# Nanobody substitutions against a PTS lactose/cellobiose transporter subunit IIA

The nanobody covers a helical surface on subunit IIA of a Lacticaseibacillus PTS lactose/cellobiose transporter, where a hydrophobic patch lies beside polar and charged side chains. All structures and outcomes here come from computation, not from experiment.

Target: MSEDEINKVSMQIILHAGDARNQISDALEKIGDQKFEAATNLLTAAQENIKKAHEAQTNTIQAAAQGTEIPYSVLFSHAQDTLMTIMSEMNIAKQLIRLFKRVDFKEE

Starting nanobody: EVQLVESGGGLVQAGGSLRLSCAASGSISSANFIGWYRQAPGKQRVVVASISSSGSIIYSNSVKGRFTISRDNAKNTVYLQMNSLKPEDTAVYYCWLESKRGFNYWGQGTQVTVSS

Numbering runs sequentially along each chain, without an antibody scheme. In the starting model, the binder's Tyr37, Arg45, Val47, Trp96 and Trp106 cover the patch formed by target Met11, Ile14 and Leu15. CDR3 extends along target Gly18, Asp19, Arg21, Asn22 and Ser25, while CDR1 and CDR2 reach target Leu75 and His78. Each design is built from, and compared with, the best design so far, initially the starting nanobody.

## N32Y, I58L and E98D

Asn32 in CDR1 grazes target His78, Ile58 in CDR2 rests against target Leu75, and Glu98 in CDR3 hydrogen-bonds to His78. Replacing all three is computed to be unfavorable. The design cannot be placed reliably on the target, so its contacts are unknown. Aspartate may be too short to reach His78, or tyrosine may crowd it.

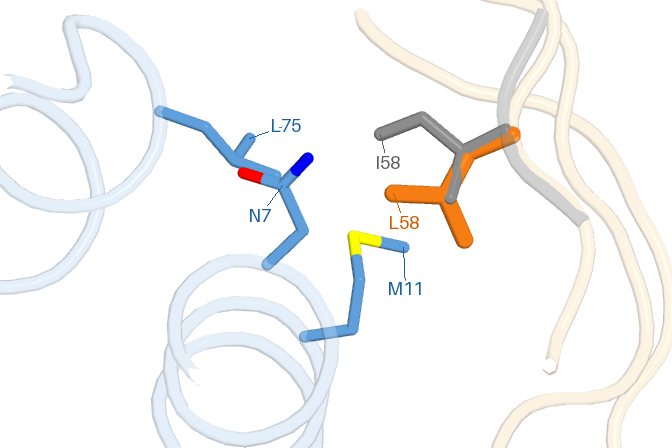
I58L beside target Asn7, Met11 and Leu75, with the old side chain gray, the new one orange and the target's residues blue. In every panel, a dashed line is a polar contact in that particular model; only those that persist from model to model count as bonds in the text.

## S50G and F103I

Ser50 in CDR2 brushes target Met11, and Phe103 in CDR3 lies against target Arg21 and Ser25. The pair is predicted to be strongly deleterious, and no dependable binding mode emerges. Branched isoleucine may fit poorly where a flat ring lay along the arginine, while glycine may loosen CDR2.

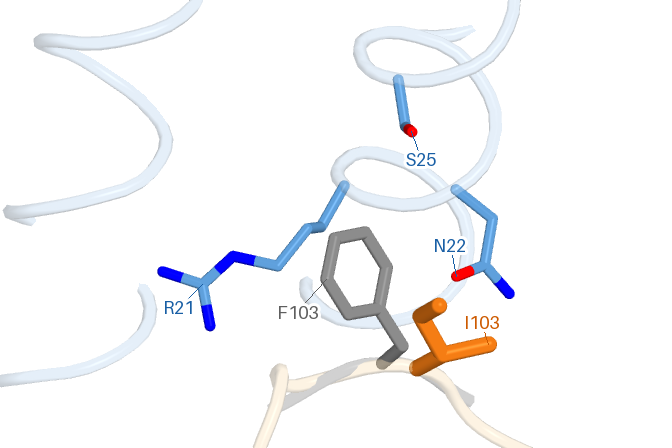
F103I with target Arg21, Asn22 and Ser25.

## E98P, R101S and G102V

In CDR3, Glu98 bonds to target His78, Arg101 hydrogen-bonds through its backbone to target Arg21, and Gly102 skims target Gly18 and Arg21. This design is far inferior by the score, with an uncertain placement. Proline and valine both restrict the backbone, so the loop may no longer adopt its shape.

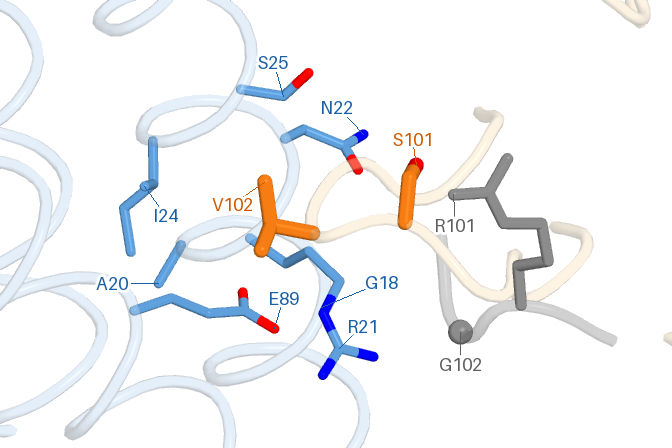
G102V and R101S, overlaid on the earlier design's pose, near target Gly18, Arg21, Asn22 and Ser25.

## F33Y, F103W and N104R

Phe33 in CDR1 contacts target Leu75 and His78, and Phe103 covers target Arg21 and Ser25. Asn104 in CDR3 sits over target Gly18 and hydrogen-bonds to Asp19, to the backbone of Leu15 and, through its own backbone, to Asn22. Enlarging all three is computed to be highly unfavorable. The model finds no convincing arrangement, perhaps because the space above a helical glycine suits a compact residue.

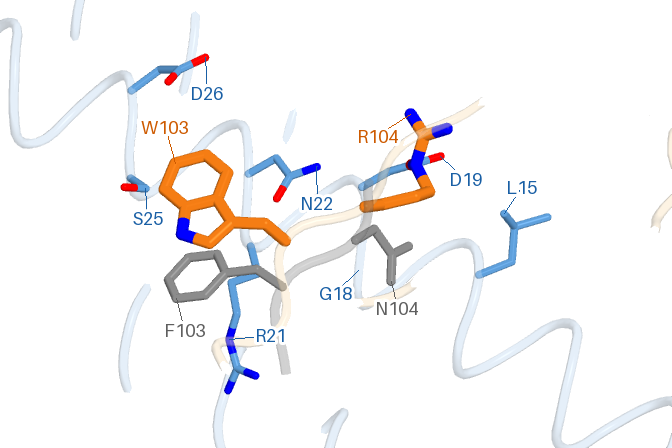
N104R and F103W with target Leu15, Gly18, Asp19, Arg21 and Asn22.

## N32S and F103Y

Asn32, at the edge of target His78, shrinks, while Phe103, against target Arg21 and Ser25, gains a hydroxyl. The result is inferior by the score. Its orientation is unresolved, and no contacts explain why such modest substitutions carry a cost.

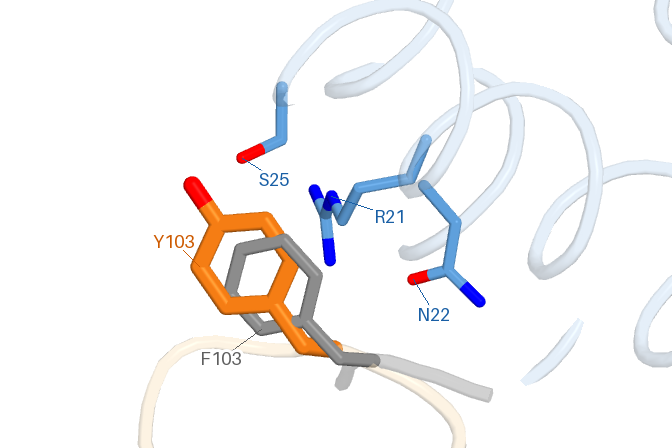
F103Y beside target Arg21, Asn22 and Ser25.

## R101E and F103K

Both old residues meet target Arg21, Arg101 by its backbone and Phe103 by its ring, which also reaches Ser25. Together the substitutions are predicted to be neutral, and they are not kept. Glu101 preserves the backbone hydrogen bond, which needs no particular side chain. Lys103 lies against target Arg21 and Asn22, so its long hydrocarbon stem may partly stand in for the ring.

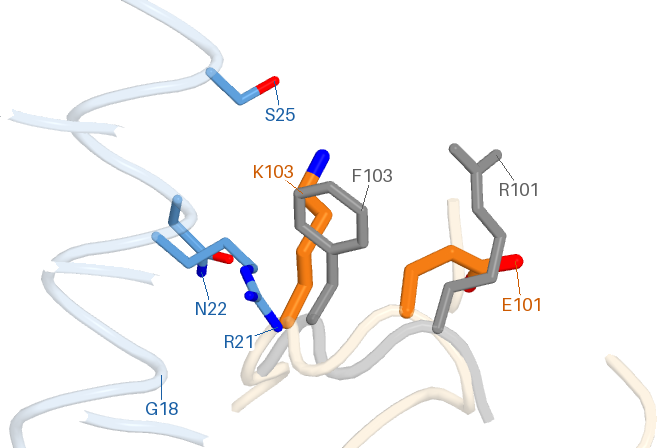
F103K and R101E with target Gly18, Arg21, Asn22 and Ser25.

## F33L, S50E and F103Y

Phe33 adjoins target Leu75 and His78, Ser50 borders target Met11, and Phe103 faces target Arg21 and Ser25. This combination is predicted to be severely deleterious, and the complex cannot be modelled with confidence. Leucine offers less surface than phenylalanine, and glutamate brings a charge to the hydrophobic patch; either could contribute.

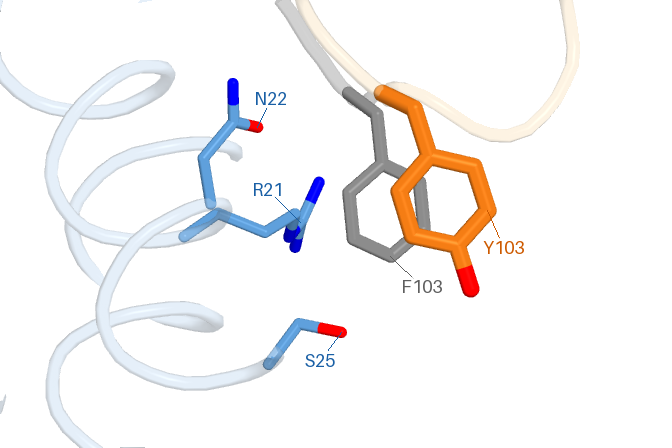
F103Y, superimposed on the earlier design's pose, with target Arg21, Asn22 and Ser25.

## F33N and N104H

Phe33 supplies the ring against target Leu75 and His78, and Asn104 the hydrogen bonds to target Leu15, Asp19 and Asn22. By the score, the design is far inferior. It has no trustworthy placement. Asparagine probably covers leucine poorly, and histidine, though polar, cannot exactly copy an amide's bonding geometry.

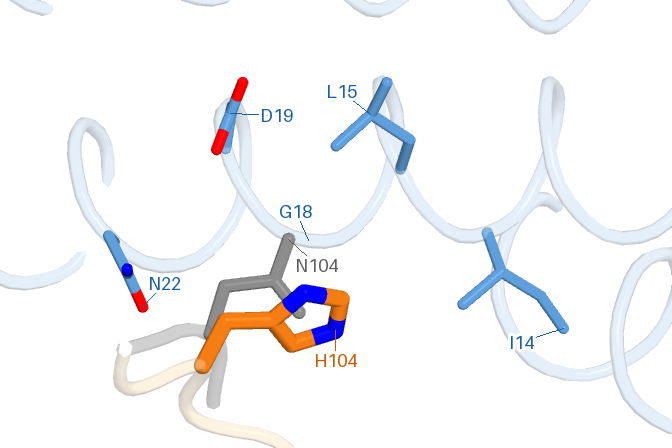
N104H among target Ile14, Leu15, Gly18, Asp19 and Asn22.

## R101G and G102S

Arg101 holds target Arg21 by a backbone hydrogen bond, and Gly102 lightly touches target Gly18 and Arg21. The predicted effect is neutral, so the starting nanobody stays. Gly101 retains the bond and Ser102 settles against Arg21. Position 101 again appears to contribute mainly its backbone.

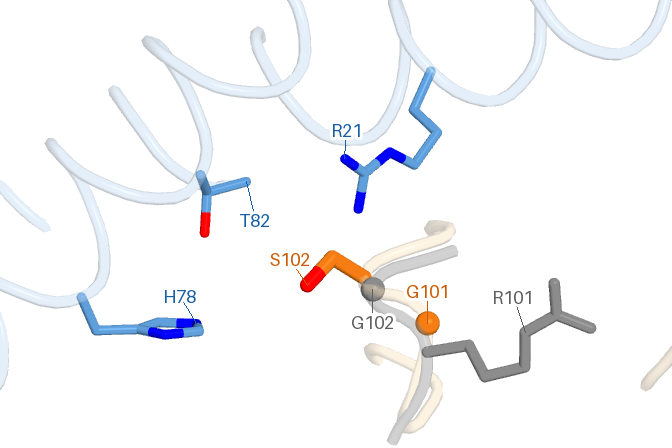
G102S and R101G near target Arg21, His78 and Thr82.

## F103H and N104H

Histidines replace Phe103, which covers target Arg21 and Ser25, and Asn104, which bonds to target Leu15, Asp19 and Asn22. This is computed to be very unfavorable, leaving the binding mode undetermined. N104H has now appeared in two poor designs, suggesting that a ring fits badly over target Gly18, though it never appears alone.

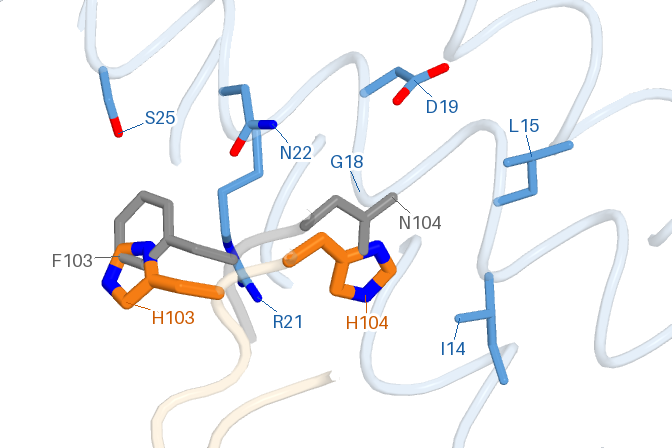
N104H and F103H with target Leu15, Gly18, Asp19, Arg21, Asn22 and Ser25.

## A31V, E98N and K100R

Ala31 in CDR1 and Lys100 in CDR3 make no lasting contact with the target, whereas Glu98 hydrogen-bonds to target His78. The trio is predicted to be strongly beneficial and is carried forward as the best design so far.

Val31 and Arg100 still lack persistent contacts, and Asn98 gives up the His78 bond, only grazing target Ile14 and Gly18. In this design, Phe33 also reaches target Ile14 and Phe103 also reaches target Asn22. Removing a charge beside the hydrophobic patch may help, or the loops may be better organized. The contacts alone do not explain so large a gain, and no single substitution can be credited.

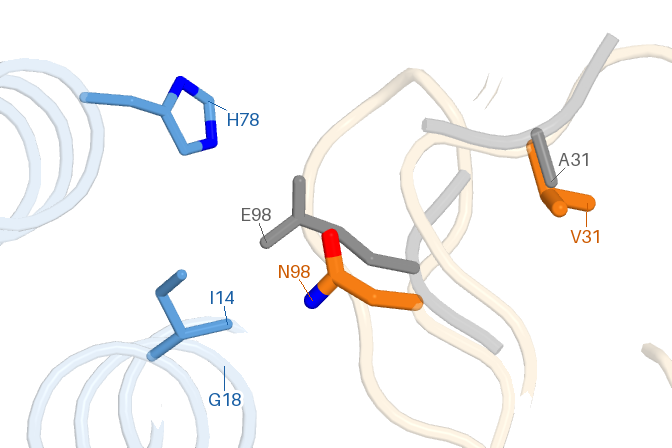
E98N and A31V with target Ile14, Gly18 and His78.

## N98Q and F103V

Asn98 skims target Ile14 and Gly18, while Phe103 spans target Arg21, Asn22 and Ser25. The design proves far inferior by the score and cannot be positioned reliably. Valine, branched like the earlier isoleucine, may cover too little of the helix, and glutamine's extra length may also interfere.

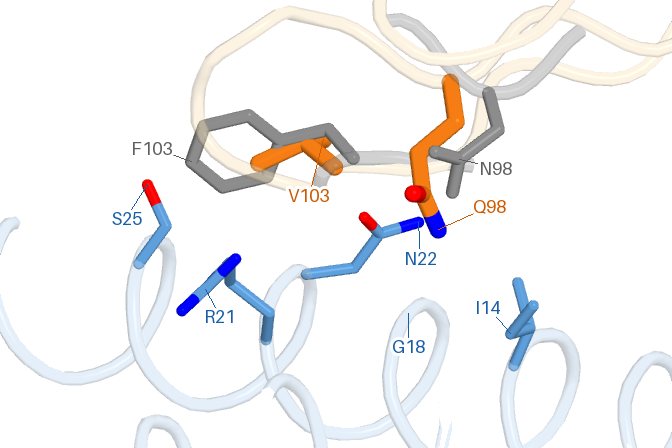
F103V and N98Q with target Ile14, Gly18, Arg21, Asn22 and Ser25.

## F33D, W96L and F103L

Three aromatic residues change: Phe33 against target Ile14, Leu75 and His78, Trp96 in CDR3 against target Met11 and Ile14, and Phe103 against target Arg21, Asn22 and Ser25. Their replacement is computed to be highly unfavorable, and no credible complex results. It probably strips away hydrophobic contact while setting a charge against nonpolar side chains.

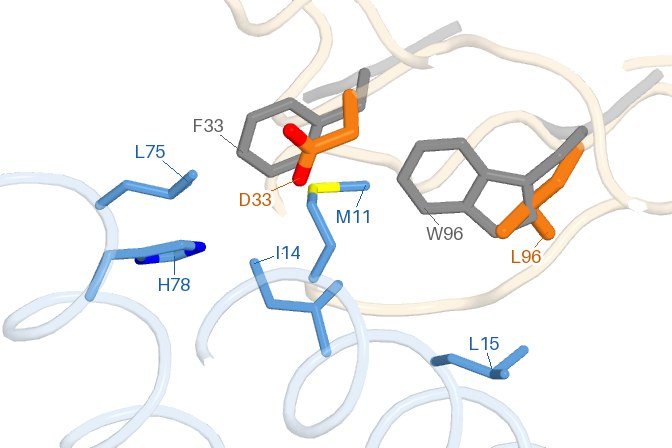
F33D and W96L with target Met11, Ile14, Leu15, Leu75 and His78.

## S50Q, F103Y and N104W

Ser50 just reaches target Met11, Phe103 lies along target Arg21, Asn22 and Ser25, and Asn104 bonds to the helix around target Gly18. The prediction is strongly deleterious, with the nanobody's position in doubt. Tryptophan is probably too bulky to reproduce the asparagine's bonds to target Leu15 and Asp19, although the other substitutions may share the blame.

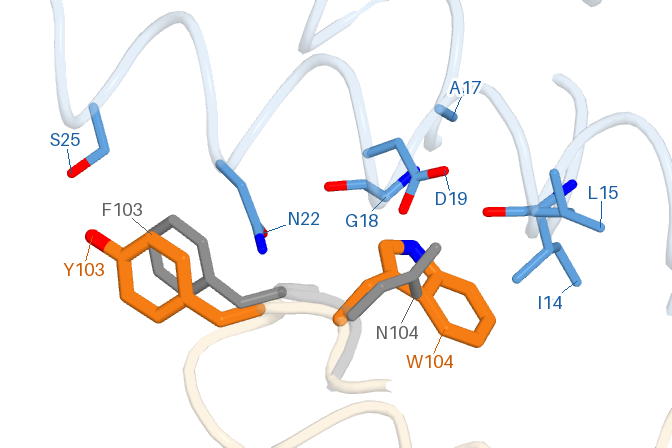
N104W and F103Y, overlaid on the earlier design's pose, near target Leu15, Gly18, Asp19, Asn22 and Ser25.

## N32E and S99T

In the best design so far, neither Asn32 in CDR1 nor Ser99 in CDR3 keeps a contact with the target. Substituting both is computed to be favorable, and both are carried forward. Glu32 now rests against target His78, plausibly thanks to its longer reach. Thr99 has no persistent contact but could help by stiffening the loop.

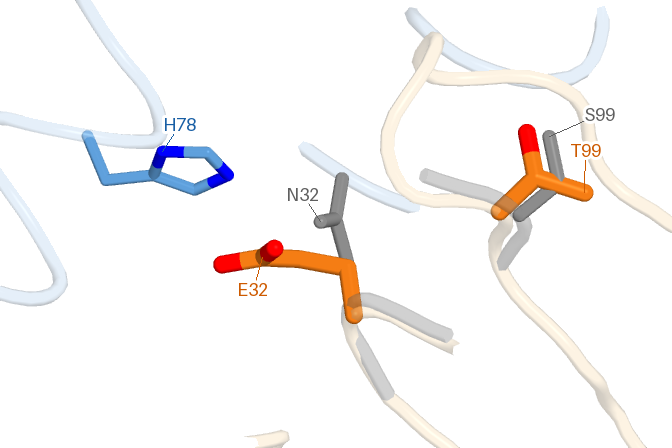
N32E and S99T with target His78.

## E32D and S56G

Glu32 leans on target His78, and Ser56 in CDR2 has no regular target partner. This design is inferior by the score. Asp32 keeps the charge but only brushes His78, which suggests that length matters here. Gly56 makes no steady contact either, though its flexibility could add to the loss.

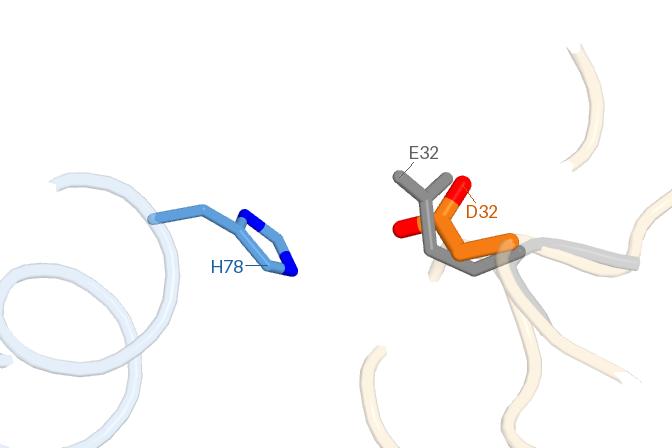
E32D beside target His78.

## F33I, S50A and F103Y

Phe33 touches target Ile14, Leu75 and His78, Ser50 edges target Met11, and Phe103 covers target Arg21, Asn22 and Ser25. The set is predicted to be strongly deleterious.

Ile33 contacts target Met11 and Leu75 but loses Ile14 and His78, Ala50 meets Met11, and Tyr103 loses Ser25. The binder's Asn98 gains contact with target Ile14 and a hydrogen bond to His78, yet framework Arg45 leaves target Leu15 and Asn61 leaves target Asp4. The nanobody seems to shift, gaining local contacts at the expense of its framework's hold.

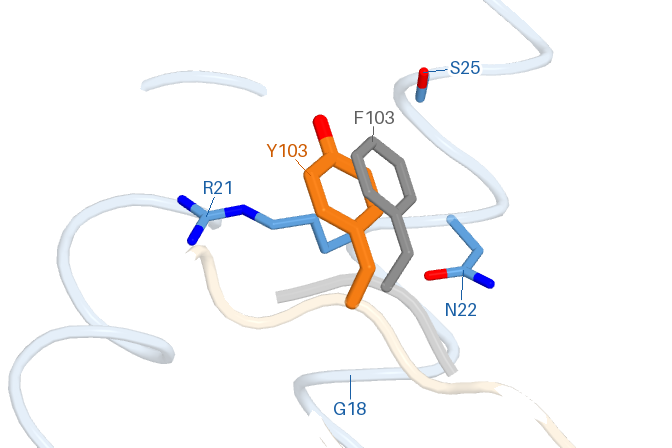
F103Y with target Gly18, Arg21, Asn22 and Ser25.

## R101K and F103R

Arg101 bonds through its backbone to target Arg21, and Phe103 spans target Arg21, Asn22 and Ser25. The pair is computed to be unfavorable. Lys101 keeps the backbone bond, while Arg103 lies against Arg21 and hydrogen-bonds to Asn22 but loses Ser25. Charge repulsion from Arg21 is a possible cause; the earlier, tolerated Lys103 came with Glu101, which may have offset it.

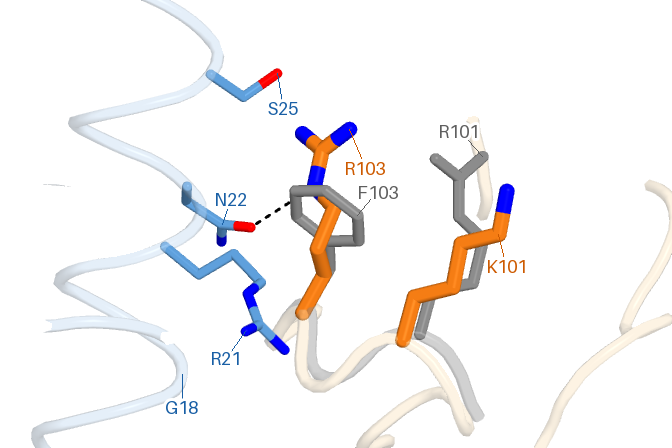
F103R and R101K with target Gly18, Arg21, Asn22 and Ser25.

## The resulting nanobody

The best design overall carries A31V, N32E, E98N, S99T and K100R. It is far superior to the start by the score, and its interface is predicted with confidence.

Final nanobody: EVQLVESGGGLVQAGGSLRLSCAASGSISSVEFIGWYRQAPGKQRVVVASISSSGSIIYSNSVKGRFTISRDNAKNTVYLQMNSLKPEDTAVYYCWLNTRRGFNYWGQGTQVTVSS

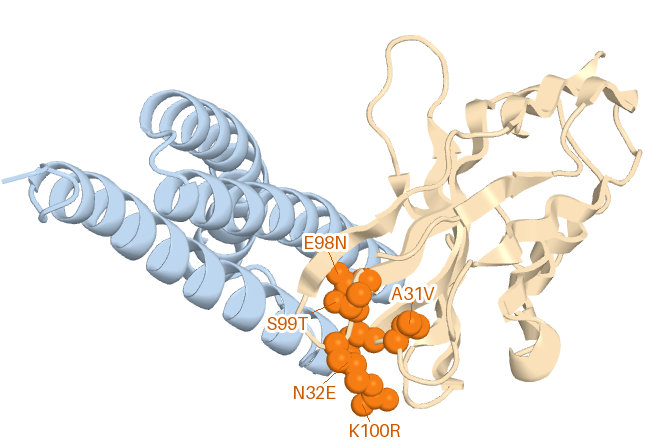
The whole final complex, with the target pale blue, the binder pale orange and the side chains that differ from the start as orange spheres.

## What this target wants from a binder

The predictions favor hydrophobic cover over target Met11, Ile14 and Leu15, provided by the binder's Tyr37, Val47, Trp96 and Trp106. Tyr37 and Trp106 also hydrogen-bond to the target's Met11 backbone and Asp19, respectively. Arg45, Ile58 and Asn61 extend the final interface to target Gln12, Asn7 and Asp4.

They favor phenylalanine at binder position 33, against target Ile14, Leu75 and His78, and a compact asparagine at 104, bonding around target Gly18. Every design altering either position, or Ser50, is computed to be far less favorable, though always with other substitutions present. Phenylalanine is the safest choice at 103, where only lysine, paired with Glu101, holds level. Position 101 tolerates varied side chains, apparently because its backbone makes the bond.

The predicted gains come at the margins, with a long glutamate at 32 reaching target His78 and a short, neutral asparagine at 98, alongside Val31, Thr99 and Arg100. The predictions discourage bulk at 104, branched side chains or tyrosine at 103, extra positive charge beside target Arg21, and local gains that pull the framework off the helix.